# Designing a nanobody against a Gallaecimonas peptidase

The surface this nanobody covers is made up of a helix, the loop that follows it, and a second loop from later in the chain, together presenting positive charges, hydrophobic side chains and exposed backbone. It belongs to a Gallaecimonas protein annotated as peptidase M15B and M15C, D,D-carboxypeptidase VanY/endolysin. Every structure and binding effect described here is a computed prediction, not a measurement.

Target sequence, possibly one domain of the protein: MSDFSSDSWPDLVLTGRYVGHLRDLGGQRLAAATASAFETLQAAARKDGFALTIASSFRDFERQEQIFSGKWRGVRPVHDDAGRPLDLAAMSDEQKLLAILRFSALPGASRHHWGTDLDLYCARAQGSAPLGLTPQEYGPGGSQHDFALWLRDAAPGFDFFLPYDQDRGGVAVEPWHLSYAPQAVPLLKRLSVGKLADTLNYGQVTGREVIVPRLEELMARFITNVSEP

Starting nanobody (VHH): QVQLVESGGGLVQAGGSLRLSCAASGSISSIYSMGWYRQAPGKQRELVAVINREGRTLYADSVEGRSTISSDNAKNTVYLQLSSLKPEDTAVYYCNAEIIPPGSTGIDYEYWGQGTQVTVSS

In silico complex, binder last:
């Protein structure tokens, strides 16, 4: 299979269950063409004074399931749009699901599963403070704000786009998140409600009894509801 | 900086029990959860159990009903009690600690111990 054409990749790539197309890049894993494009973006960032650094890249199905299950069961925190912790014990299963999906993908539906998507920051601007990937860090007054502006302007020239560039009522705005359009766009078109339902059942995903009946709605709201490159 | 020290591993016969301990030190005020992972030769590291500051737990299916994770928050120590041990439980067991910054949308920071060997003989 070609590392440059995502059309020929197996369907298991869509859901984070295949790694044969990935290249290692300093402890991060990315599809080979995405990794090459990132390196050229990184060189451009350096020329403009930014230490472009990967906070996260490829995530397999099992890791996303651990994150999702942890949030569903209250082992991991879930926050509102203002960054305040939510009391999940006071919420219905539907309310919990929507609160989780605001910031976290269903297992099997994360764009990070494809190896085409990156969360990015400027290491020089962050210093020793732990990165939280928050709107406050990337917005006006935040340490990553100048980097976020640079990234938005520069990304299209390297075939990257920001799938969560504005609030469309699905996943919250993510100024840190880039996607490599030549490989990611065809993959999104191949993902379907049926494939995702099968994957959630395969993984015995916590909450699937609430999720599966609503997948058409959730797909439209959180998965396909992204910017166009 | 967080340092994690495991203890309690060793050799045990099938059907037996072990109690693993993991003590955290260093910059521990930010630890949100601690847990245990294991890795058998030639296999991927897998979750065993995790517990957070509030005492909420998550167990892997493979050990549910045969394991208990608990914490002593005053000592920043977590324990994993394993019972009804099987040869398939043979692995290096690693302690893990996670720091999740306030308001984080999806990033965490992980620290790992050096591991303790558990060997279950048939």

Numbering runs sequentially along each chain, with no antibody scheme. At the start, the binder's CDR1 and CDR2 lie against the target loop from G74 to P77. CDR3 reaches target L131, G132 and L133, while its acidic residues E98, D108 and E110 form salt bridges with target R63, and the first two also with R76. Each variant is made from the running best and compared with it.

## CDR3 and the target surface around L133

The first variant combines G106H and D108Y, both in CDR3, and is predicted to improve binding. Binder G106 only grazes target R59, whereas the histidine rests against F103, L133, E174 and W176. At 108, the aspartate's salt bridges to target R63 and R76 give way to a tyrosine lying against I67 and R76.

The neighbors adjust too. Binder T105 trades its hydrogen bonds with target G132 and L133 for one to K71 and a contact with H79, and binder Y109 loses its packing against L131. Filling the space beside a glycine may help, but this pair cannot show which substitution matters. Both enter the running best.

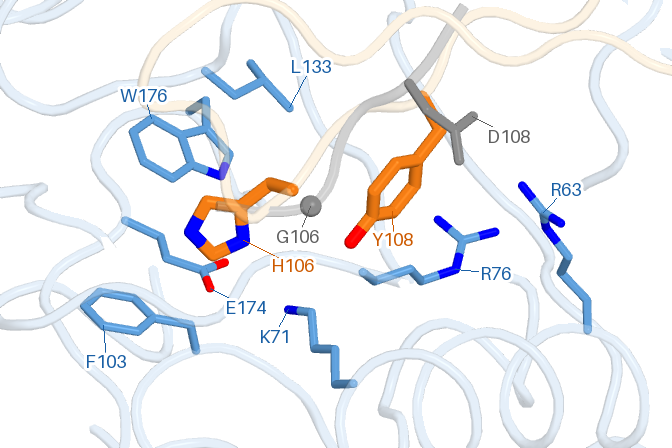
G106H and D108Y, with old side chains in gray, new ones in orange, and target residues including R63, R76, F103, L133 and W176 in blue. Each close-up shows one of several predicted models, with close polar atoms joined by dashes; a bond that most other predictions lack is treated as absent in the text.

With P101Y and I107K together in CDR3, computed binding goes down. Binder P101 touches target G132, while the tyrosine meets P130 instead. Binder I107 lies along target L131, G132 and L133; the lysine keeps the last two and hydrogen-bonds to the backbone of A55, but leaves L131. Binder Y32 also gains contact with target R76. A charge among leucines could be costly, as could a bulky ring replacing proline. Neither substitution is kept.

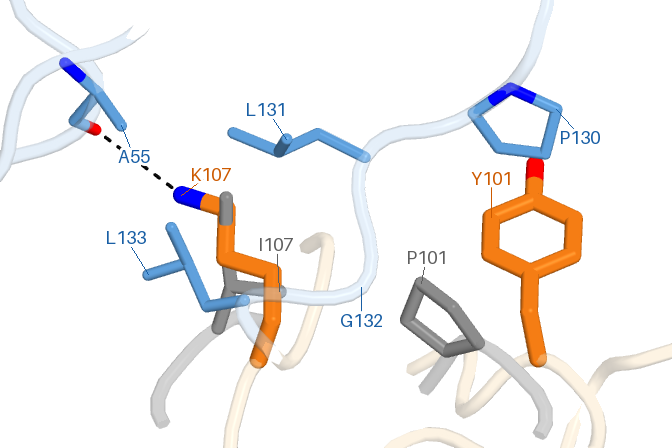
P101Y and I107K beside target A55, P130, L131, G132 and L133.

## CDR1 and CDR2 along the G74 loop

R56W, in CDR2, is predicted to diminish binding sharply. The arginine lies against target G74, and the tryptophan touches both G74 and V75, so the contacts do not explain the loss. Perhaps this spot suits a flexible, charged side chain better than a rigid ring. The running best retains R56.

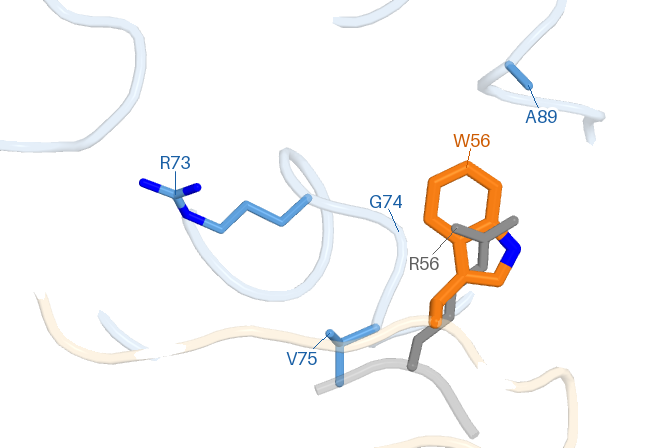
R56W near target R73, G74 and V75.

Pairing Y32L in CDR1 with L58Y in CDR2 is computed to be unfavorable. Each new residue keeps its predecessor's partner, target P77 for position 32 and target R73 for position 58. The contacts therefore offer no clear cause, and either substitution could be responsible. Both are dropped.

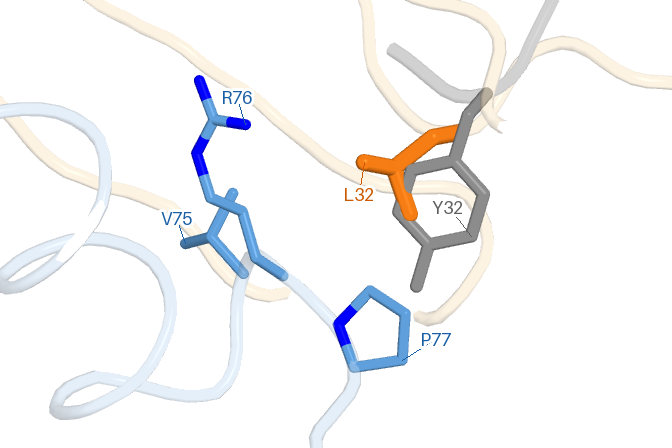
Y32L beside target V75, R76 and P77.

## CDR3 between target R63 and H79

Computed binding goes up with T105N, near the tip of CDR3. The threonine hydrogen-bonds through its backbone to target K71 and sits against H79 and F103. Asparagine preserves all of this and adds a hydrogen bond to the backbone of H79. Binder S104 gains its own backbone hydrogen bond to H79, while binder H106 loses touch with target E174.

An amide reaches farther than threonine's hydroxyl and can both donate and accept hydrogen bonds, which probably helps fasten the loop to the target's exposed backbone. N105 joins the running best.

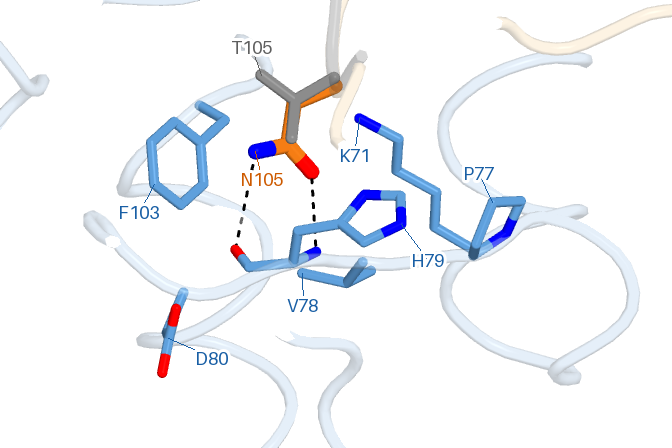
T105N among target K71, V78, H79 and F103.

Y108D, which restores the starting residue, leaves computed binding about the same. The tyrosine at this stage contacts target I67 and R76 and hydrogen-bonds to K71. Aspartate instead recovers the salt bridges to R63 and R76, and binder H106 touches target E174 again.

Aromatic packing and charge pairing appear to be comparable options here. This hints that G106H supplied the first variant's gain, although the loop has since acquired N105. Y108 stays.

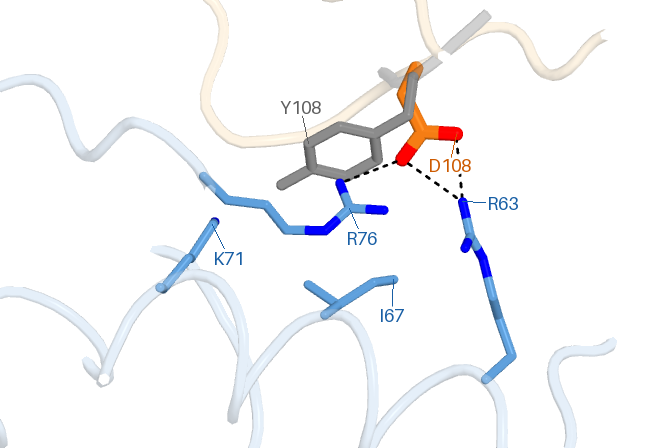
Y108D with target R63, I67, K71 and R76.

G103R, also in CDR3, is computed to be roughly neutral. The glycine makes only glancing contact with target H79, G83 and T134. Arginine settles against G83, while binder N105 loses its packing against H79. There seems to be room for a long side chain but little to gain from it, and the running best keeps glycine.

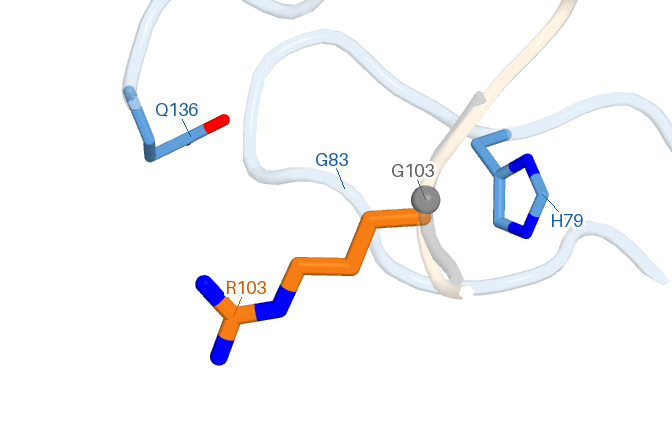
G103R near target H79, G83 and Q136.

## The target stretch from S69 to P77

Y32N, in CDR1, is predicted to boost binding. The tyrosine ring leans on target R76 and P77. Asparagine gives up those contacts and hydrogen-bonds to the backbone of V75, while binder I100 picks up contact with R76.

A plausible reading is that a short polar side chain satisfies the target backbone and leaves the packing to I100. The leucine tried here earlier has no side-chain group for such a bond, though its partner substitution clouds that comparison. N32 is carried forward.

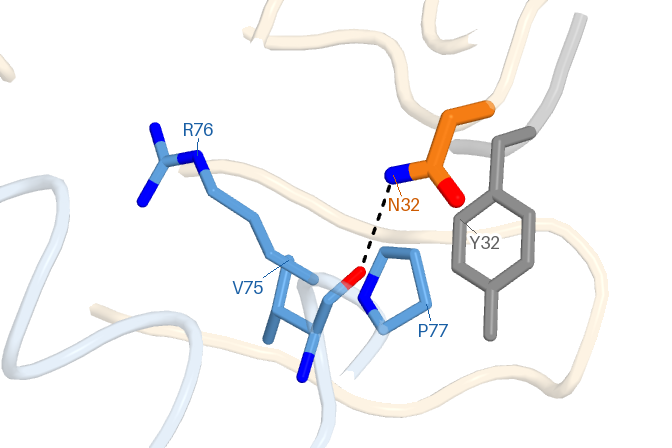
Y32N next to target V75, R76 and P77.

Combining L58R in CDR2 with I100E in CDR3 is predicted to impair binding severely. Binder L58 rests on target S69 and R73, whereas the arginine ends up against E62. Binder I100 fits against target R76 and P77, which the glutamate only brushes.

The whole nanobody shifts, losing the hydrogen bonds from N32 to target V75 and from N52 to target G74, along with V50's packing against V75. In the new position, framework Q44 meets target V19, and framework R45 pairs with target D24 but also approaches the like-charged R29. Replacing two hydrophobic contacts with charges may undermine the original fit, though the blame cannot be divided. The running best is unchanged.

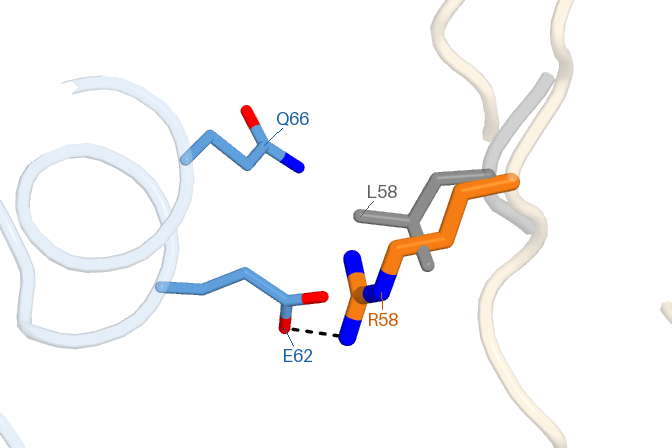
L58R near target E62 and Q66, with the old binder laid onto the new pose.

## The CDR3 tip over target G132

S104D is computed to be unfavorable. The binder's serine touches target G132 and hydrogen-bonds to its backbone, while its own backbone bonds to H79. Aspartate keeps the G132 contact and the H79 bond but loses the hydrogen bond to G132. The cost could come from that missing bond or from placing a negative charge near backbone oxygens. Serine remains.

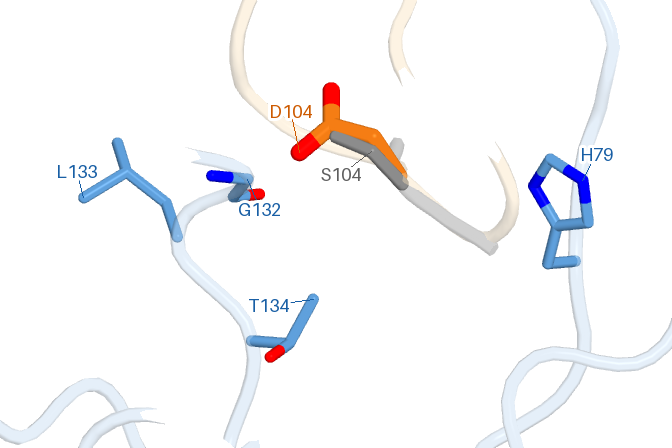
S104D beside target H79, G132, L133 and T134.

P101A makes little difference to computed binding. The binder's proline now touches target P130 and G132, and alanine keeps only P130. Elsewhere, binder L58 loses contact with target R73, and binder I100 with R76. The proline ring thus appears dispensable, although this does not show whether the earlier tyrosine was tolerable. P101 is retained.

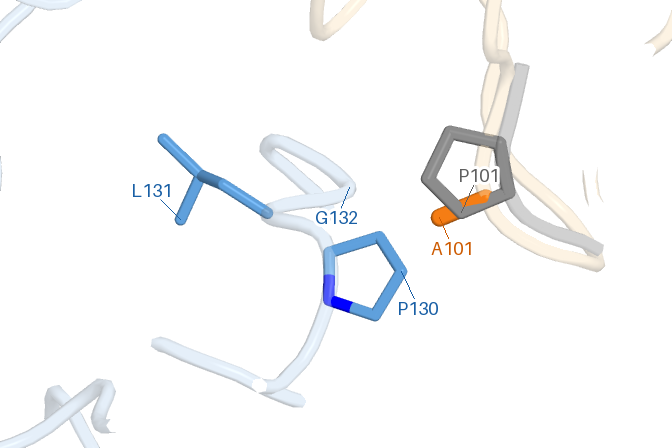
P101A against target P130, L131 and G132.

Computed binding also holds about level with S104V. Like aspartate, valine keeps the backbone bond to target H79 and the contact with G132 while giving up serine's hydrogen bond to G132. Binder G103 gains a backbone bond to H79, and binder P101 parts from G132.

Since both replacements lose the same bond, aspartate's charge is the likelier reason for its penalty, though the new G103 bond may be compensating here. The running best keeps S104.

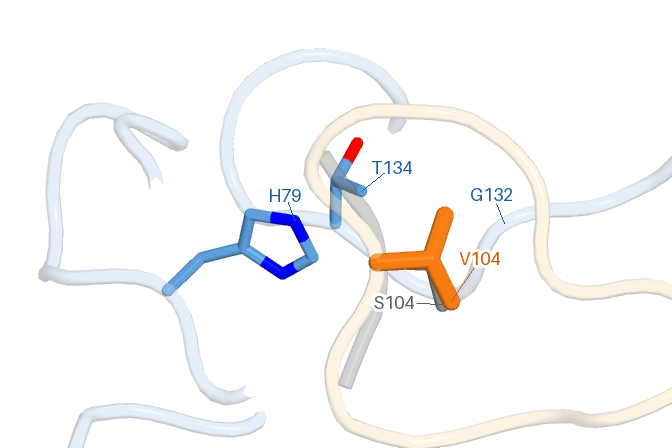
S104V with target H79, G132 and T134.

## CDR2 and the descending side of CDR3

With L58P in CDR2 and Y108H in CDR3, computed binding goes down steeply. Position 58 leaves target S69 and R73, and the proline touches V75. Binder Y108, which in the current model lies against target P130 and L131, becomes a histidine hydrogen-bonded to R63. Binder E98 loses its salt bridge to R63 and gains packing against R76.

Proline has no backbone NH and may distort the strand leaving CDR2, while histidine may compete with E98 for R63. The two effects cannot be separated, and neither substitution is adopted.

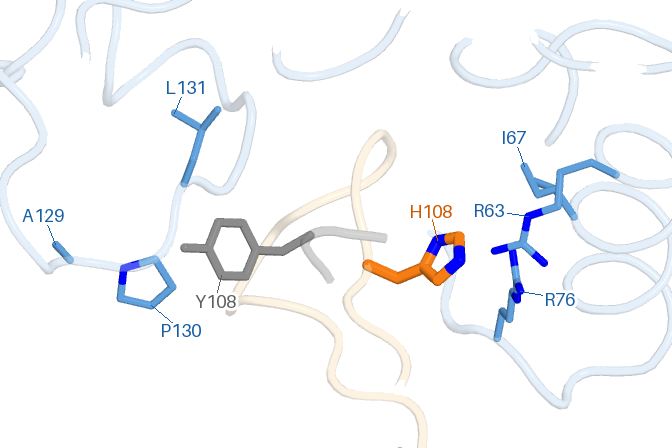
Y108H with target R63, R76, P130 and L131.

R56P, in CDR2, is computed to be strongly unfavorable. Proline touches target G74 just as arginine does, but binder N52 loses its hydrogen bond to G74, E98 its salt bridge to R63, and I100 its contact with R76. New contacts from binder L58 to target V75 and from Y109 to P130 do not make up for this.

Proline may bend CDR2 out of shape. Since tryptophan also fares badly, arginine probably contributes something that its G74 contact does not reveal, and it stays.

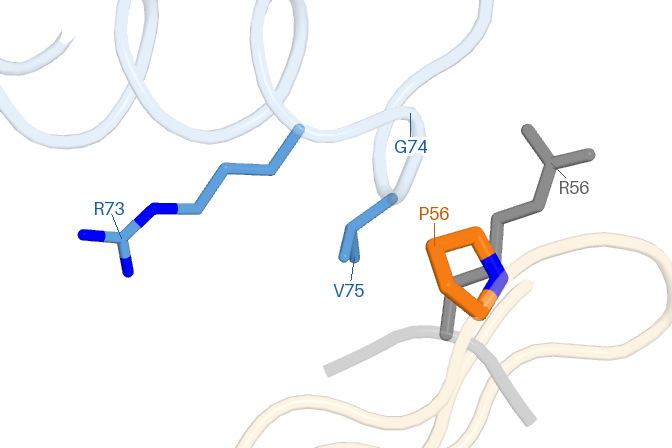
R56P beside target R73, G74 and V75.

H106S, in CDR3, is predicted to leave binding essentially unchanged. By now the histidine's contacts have narrowed to target L133, and serine touches the same residue. The ring seems unnecessary in this setting, so any earlier benefit may have come from simply replacing a flexible glycine. H106 is kept.

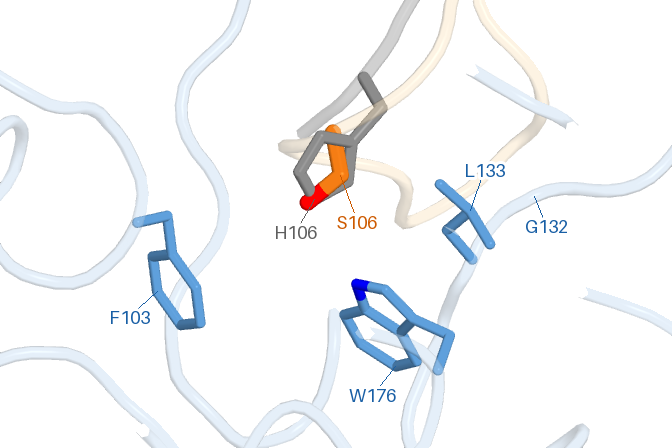
H106S near target F103, G132, L133 and W176.

## The resulting interface

The best design overall is the one reached with Y32N, which also carries T105N, G106H and D108Y. It is predicted to bind far better than the starting nanobody, and its interface is modelled with confidence.

Final nanobody: QVQLVESGGGLVQAGGSLRLSCAASGSISSINSMGWYRQAPGKQRELVAVINREGRTLYADSVEGRSTISSDNAKNTVYLQLSSLKPEDTAVYYCNAEIIPPGSNHIYYEYWGQGTQVTVSS

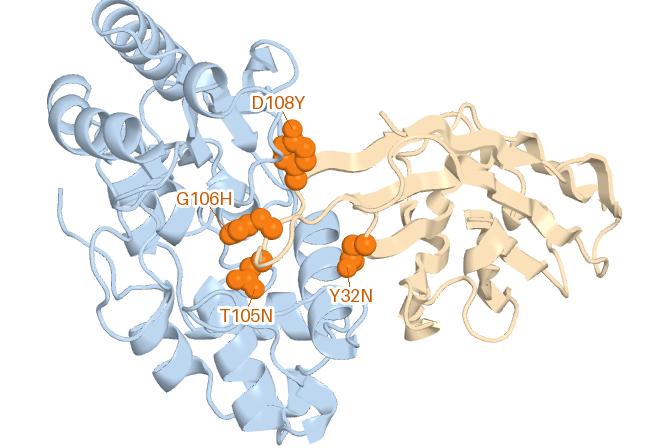
The whole final complex, with the target in pale blue, the binder in pale orange, and side chains that differ from the start as orange spheres.

The predictions favor a binder that hydrogen-bonds to this target's exposed loop backbone. The clearest gains come from asparagine at binder positions 32 and 105, reaching target V75 and H79, and binder N52 adds similar bonds to G74 and V75. Acidic E98 and E110 pair with target R63, with E98 also engaging R76, while framework Y37 bonds to R63 and L47 touches Q66.

Hydrophobic side chains supply much of the rest: binder V50 against target V75, L58 against S69 and R73, I100 against R76 and P77, and I107 now against I67 and R76. Positions 58, 100 and 107 change only in paired variants, so the case for keeping them is suggestive. The models accept proline or alanine at binder position 101, glycine or arginine at 103, serine or valine at 104, histidine or serine at 106, and tyrosine or aspartate at 108.

The predictions favor keeping arginine at 56 and avoiding tryptophan or proline there. They also argue against aspartate at 104 and, less certainly, against putting charges or proline in place of the binder's hydrophobic contacts.